Client: The target is a DUF1266 domain-containing protein: MMTVIAVAFGAWLVWRYYRRQSPTSLVVFTPRKRWALTLAQPMVDATGMTGFFDPDTTHFMDQAKTTLRAPLLHQIGFRSNATDDEVREHLNSTLERQWFRIDLHGLNASDDPRAAMAFACVRCAFFVRCAMLMGWIETESGWRILLLNAQRAQDCFSDWEDFGKAFMLGRSQWVAAFRADSLGQAFNEASLGRLLTPGSGMWAGVAWQGLPAFSPVAD

The starting design is a 65-residue minibinder: MSADSATRAKIRELRDLLARRLRRRREALERSDDEDEDEDGPLTTPEIAVRNSESYVAYFDELLA

Computed backbone of the complex, before any changes:
Amino acid sequence: MMTVIAVAFGAWLVWRYYRRQSPTSLVVFTPRKRWALTLAQPMVDATGMTGFFDPDTTHFMDQAKTTLRAPLLHQIGFRSNATDDEVREHLNSTLERQWFRIDLHGLNASDDPRAAMAFACVRCAFFVRCAMLMGWIETESGWRILLLNAQRAQDCFSDWEDFGKAFMLGRSQWVAAFRADSLGQAFNEASLGRLLTPGSGMWAGVAWQGLPAFSPVAD
Amino acid sequence: MSADSATRAKIRELRDLLARRLRRRREALERSDDEDEDEDGPLTTPEIAVRNSESYVAYFDELLA
């Protein structure tokens, strides 16, 4: 009884939201796209960005142009004065093969590969969304990479706590190897605890499983 | 510089997990006649999911070679 009522109320809220949105908003983000962006939360928190998850990109684009451009360029080895055309040309040929996978090629003897994967998943979700908003990659190509990234996260991890602990170690490995993380910040047990706090944490409000196309049932 | 024995064991564990998940995705593909096409259709088809998993298993096999 209570479970049926809660599901019906949740469905009514979702339906009411879409119905109140006149036709332009009904196709903005699918559940899979929304889930794929949620992986980026540690970097969204680190940068203080608002609107990262918002289909209306006006506020985020202004903020990205003034605060994120230089650090994003530095992540891919460009100086701040690189042109958008130079960045597009580079990313068109390298995004999936190089930036999507670069963390796994450089593993040190002591590195944990699951931790490296979690770190890559967070950084990919943040970078690719921002690059789409900057106009550096085509929208369809960006969503393809974000959804492939979501699939690998679901394949490698069992829940948000597993993912977040792996991310914590992965960031530690990355900075211990003298690699820059200028768009990130320290991430510890308290950071993870805040994301997992029922009622307020971003990850607590999003089921890890429940999108079957991404996640086969764990054994 | 090559990974030491402990690191190679961790890479193999992850590879084996991905291979098990790949098998399950292949089984799901064989059973799916009616893919729930949402707005992500061509971007997330079961065939694409299988290819993605195959590429990661192959990547880890290269690392272990």

How does it sit?

Consultant: Every structure and binding outcome here is a computer prediction, not a measurement. The binder's first helix lays I11, L14, L17 and L18 along a patch around target P113 and C156, while its R21 and R25 reach target D155. An acidic binder loop meets target R32 and K33, then runs past target L147. The second helix lies across target L148, Q151, R152 and L104. This is our first working design.

Client: Is the R25G variant expected to keep, gain or lose binding?

Consultant: It is expected to lose a great deal. Binder R25 forms a salt bridge with target D155, lies against target Q151 and P216, and hydrogen-bonds to the target backbone at A213 and F214. Glycine has no side chain to do this, which probably explains the loss, though the variant cannot be placed reliably.

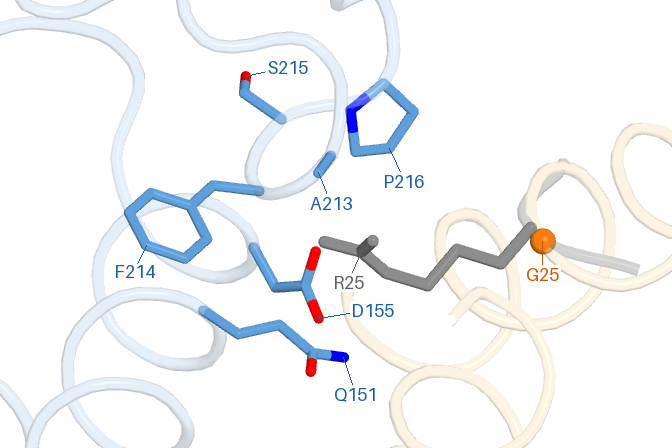
R25G laid onto the earlier pose near target Q151, D155 and P216, with the old side chain gray, the new residue orange and target residues blue. Dashes in these pictures mark polar contacts in a single prediction; the text counts only contacts that most of the models share.

Client: Claim: A49L and the working design bind about equally. True or false?

Consultant: True, as modelled. Binder L49 keeps the backbone hydrogen bond to target Q151 and adds packing against target Q151 and F214. There seems to be room for leucine, but filling it brings no clear benefit, so A49 stays.

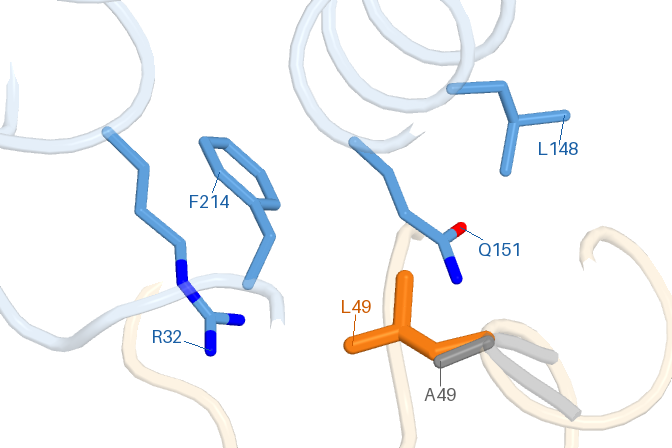
A49L beside target L148, Q151 and F214.

Client: Will the target be bound less tightly after Y56W+Y59A?

Consultant: No, about as tightly in the prediction. On the binder's second helix, W56 still covers target F100 and R152 and adds R101, but loses the hydrogen bond to R152. Binder A59 gives up tyrosine's packing and hydrogen bonds with target L104 and H105. Either those contacts are dispensable or the mutations offset each other. Neither is kept.

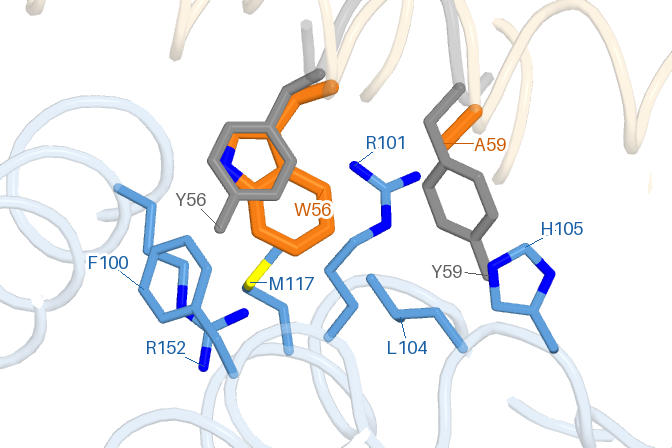
Y56W+Y59A among target F100, R101, L104, H105 and R152.

Client: True or false: I11T+D40M makes a weaker binder.

Consultant: False; predicted binding barely shifts. Binder T11 only grazes target P113, where isoleucine sits snugly. In the loop, binder M40 loses aspartate's hydrogen bond to target T30 and salt bridge to target K33, and rests against target R32 and L147. Methionine's packing may compensate. The working design is unchanged.

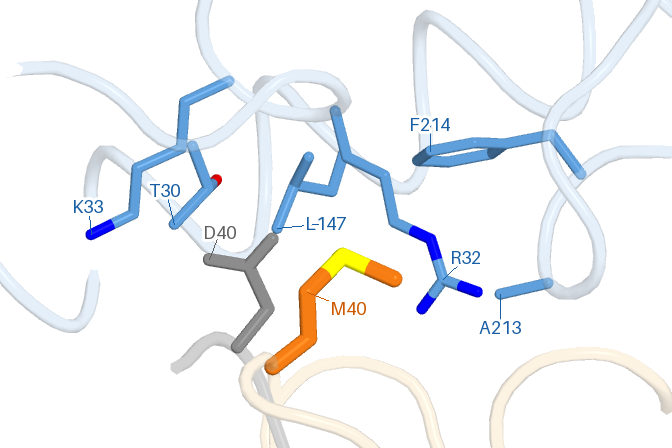
D40M near target T30, R32, K33 and L147.

Client: True or false: L18R+E39K strengthens binding.

Consultant: False; computed binding gets far weaker, with no dependable pose. In the working design, binder L18 lies against target D155 and C156, and binder E39 against target T30. Arginine may fit the leucine's space poorly, or lysine may be repelled by target R32 and K33. The two effects cannot be separated, and both mutations are dropped.

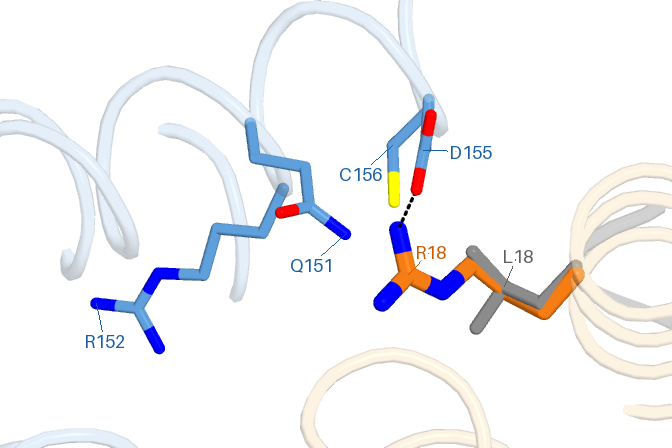
L18R near target R152, D155 and C156.

Client: Is binding impaired by R25L?

Consultant: Yes, severely in the prediction, so it is discarded. Binder L25 just brushes target Q151, and arginine's salt bridge and hydrogen bonds vanish. Binder N52 also loses its bond to the backbone of target L148 and its packing against target Q151. A purely hydrophobic side chain seems ill suited to this polar spot.

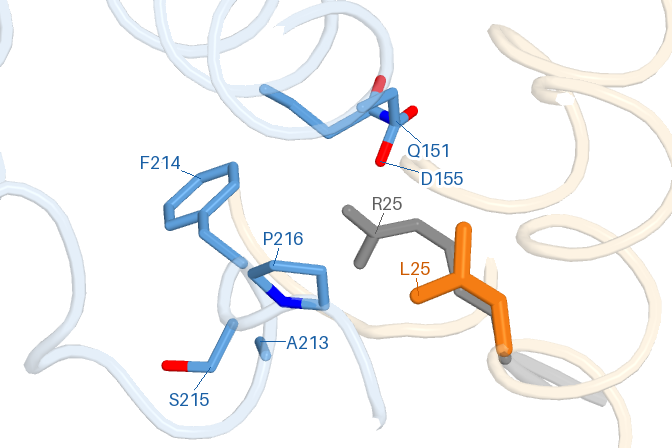
R25L facing target Q151, D155 and P216.

Client: Should E39A keep, gain or lose binding?

Consultant: It is predicted to keep it, and is not adopted. Binder A39 hardly reaches target T30, which glutamate leans on. Nearby, binder T44 gains contact with target R32, while binder L43 leaves target E140. The glutamate appears dispensable, so its removal alone is unlikely to explain L18R+E39K.

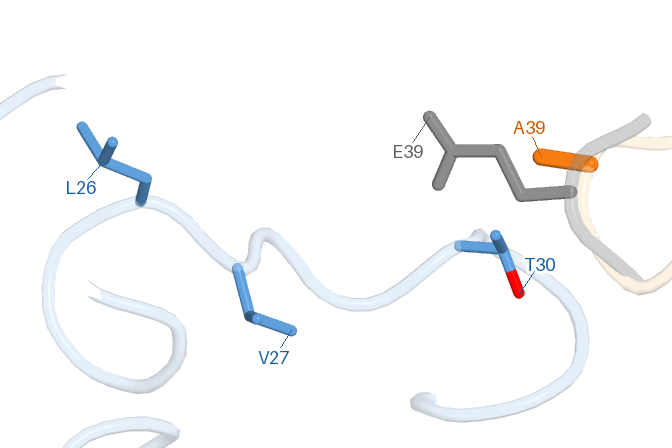
E39A beside target L26, V27 and T30.

Client: Claim: R25V+E39V binds about as well as the working design. True or false?

Consultant: False; modelled binding is far worse, and the pair is rejected. There is no trustworthy pose to read new contacts from. Since binder position 39 tolerates alanine, suspicion falls on V25, whose side chain cannot hydrogen-bond to target D155, though this variant does not isolate it.

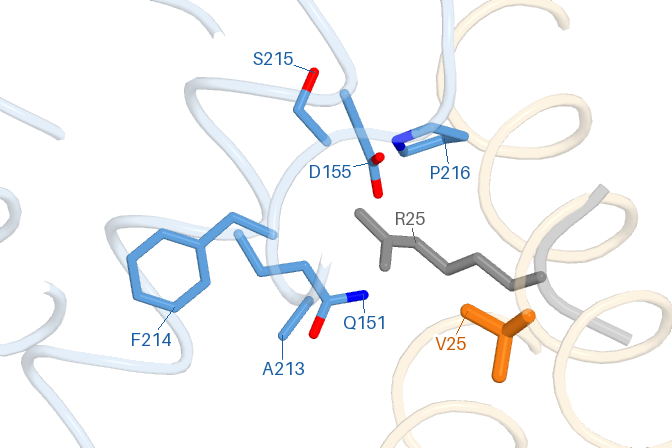
R25V laid onto the earlier pose, near target Q151, D155 and P216.

Client: Will the target be held less tightly after D4L+R25Y?

Consultant: Yes, less tightly by prediction, so neither carries forward. Binder L4 settles against target A109, which aspartate only skims. Binder Y25 hydrogen-bonds to target Q151 and D155 and touches P216, but lacks arginine's bonds to the target backbone. Binder R21 now supplies a salt bridge to target D155. Tyrosine offers polar contacts, but its long, rigid shape may fit awkwardly.

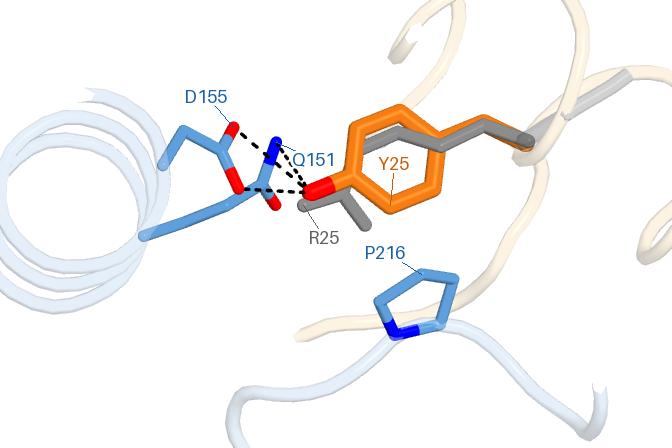
R25Y with the old binder laid onto the new pose, beside target Q151, D155 and P216.

Client: True or false: S2N+R25M weakens the binder's hold.

Consultant: True, it is computed to be much weaker, and the working design stands. Binder position 2 loses only a glancing touch on target A109. Binder M25 reaches target F214 but makes none of arginine's polar bonds, the likelier cause. The binder loop also loosens: D40 loses its salt bridge to target K33, and T44 its hydrogen bond to target R32.

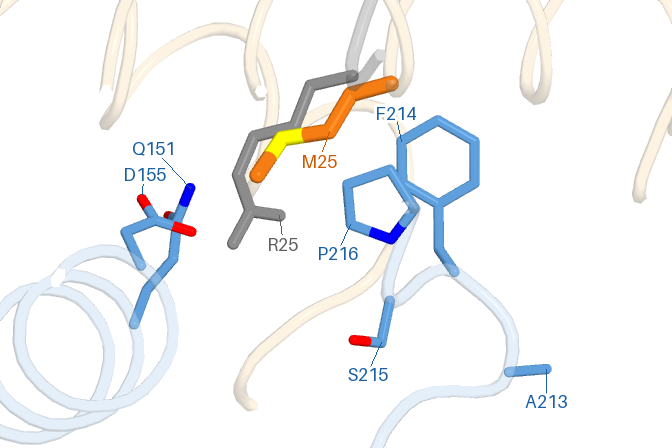
R25M near target D155, F214 and P216.

Client: True or false: R25Y+D36S improves binding.

Consultant: False; predicted binding gets weaker, and the pair is set aside. Binder Y25 again hydrogen-bonds to target D155 and lies against target Q151 and P216. Binder S36 loses aspartate's faint contact with target R32, and binder D40 its salt bridge to target K33. Both tyrosine variants decline, which points to their shared mutation without proving it responsible.

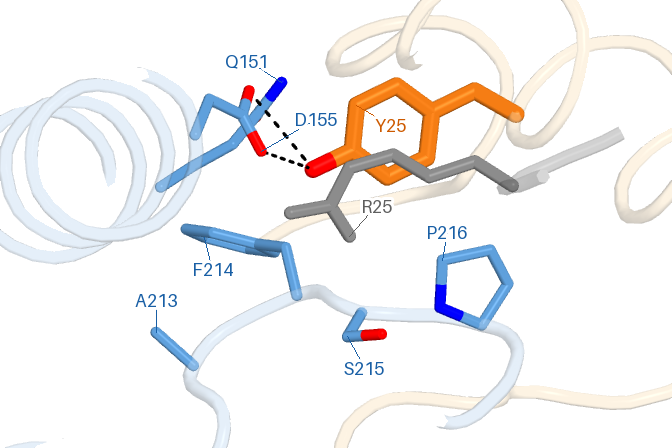
R25Y among target Q151, D155, F214 and P216.

Client: Is binding impaired by D4I+L43R?

Consultant: Yes, the model has it impaired, so neither is retained. Binder L43 nestles against target E140, R144 and L147, whereas R43 finds no lasting contact, perhaps because target R144 repels it. Binder T44 also loses its hydrogen bond to target R32. Binder I4 makes no stable contact either, but replaces a marginal one, so L43R is the stronger suspect.

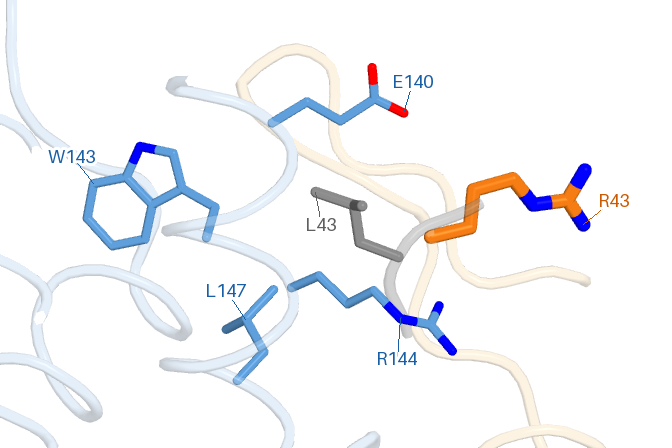
L43R near target E140, R144 and L147.

Client: Is I48E likely to keep, gain or lose binding?

Consultant: It is expected to keep it. Binder I48 scarcely meets target L148, while E48 packs there and forms a salt bridge with target R144. An exposed ion pair may only repay the cost of shedding water. The working design remains the starting sequence.

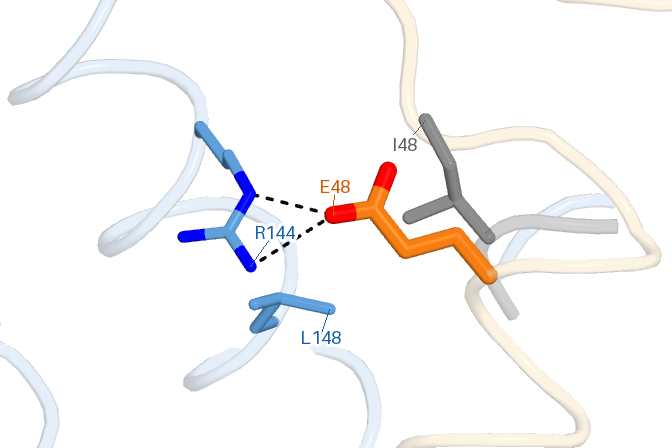
I48E beside target R144 and L148.

Client: Claim: A3F+I48T and the working design bind about equally. True or false?

Consultant: False; the variant is predicted to bind better and becomes the working design. Near the binder's N-terminus, F3 lies against target A109, and on the second helix T48 lies against target L148. Both replace fleeting contacts, although binder Y59 stops packing against target H105. Closer packing plausibly helps, but neither mutation can be credited alone.

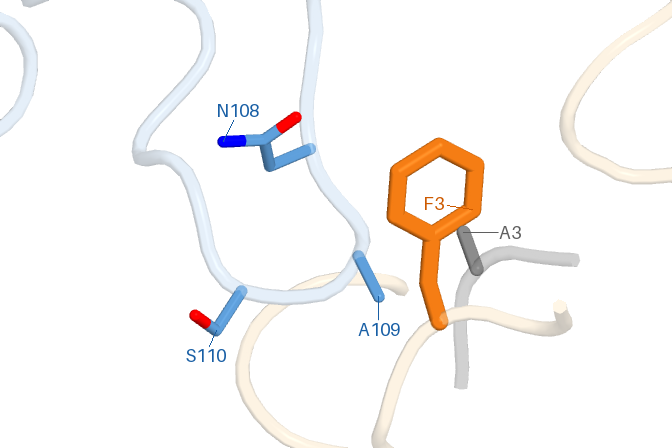
A3F beside target N108, A109 and S110.

Client: Will the target be bound less tightly once R25H is added?

Consultant: No, more tightly in the prediction, and it is kept. Binder H25 gives up arginine's salt bridge and its bond to the backbone of target F214. Instead it hydrogen-bonds to target Q151 and D155, packing against both and P216. Binder A28 also reaches target P216, while binder S53 loses its bonds to target Q151 and D155. A compact polar ring may fit better than tyrosine, though their contacts are similar and the tyrosine variants lack A3F+I48T.

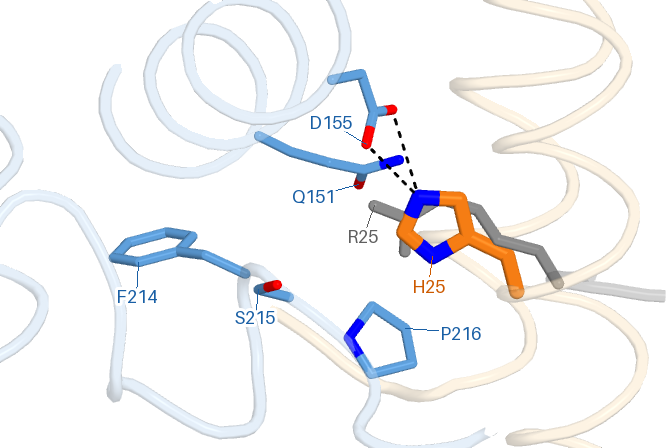
R25H among target Q151, D155, F214 and P216.

Client: Which design comes out best overall?

Consultant: The one carrying A3F+R25H+I48T: MSFDSATRAKIRELRDLLARRLRRHREALERSDDEDEDEDGPLTTPETAVRNSESYVAYFDELLA

It is predicted to bind far better than the start, with a confidently modelled interface. Here binder F3 spreads over target L107, N108 and A109.

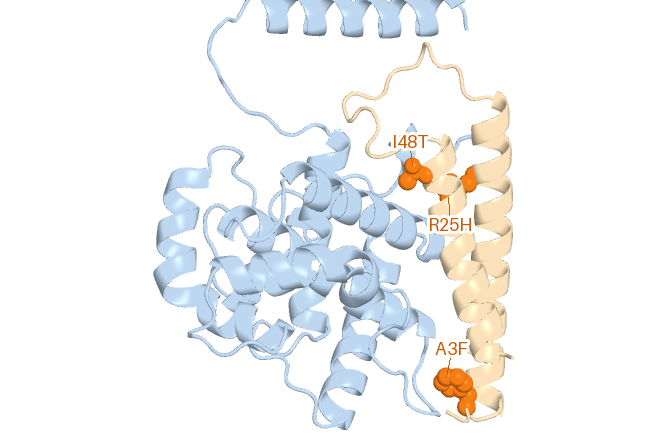
The whole final complex, target pale blue and binder pale orange, with the side chains changed by A3F+R25H+I48T as orange spheres.

Client: What does this target want from a binder?

Consultant: The predictions favor a hydrogen-bonding side chain at binder position 25, facing target Q151 and D155. Histidine does best, followed by arginine. Variants with tyrosine fare worse, and those with glycine, leucine, valine or methionine far worse.

They also favor phenylalanine at binder position 3 together with threonine at 48, and keeping leucine at 18 and 43, although all that evidence comes from paired mutations. They discourage arginine at those two leucine sites, and possibly lysine at 39. Binder positions 11, 39, 40, 49, 56 and 59 each accept some change, but an added contact or salt bridge does not by itself assure better predicted binding.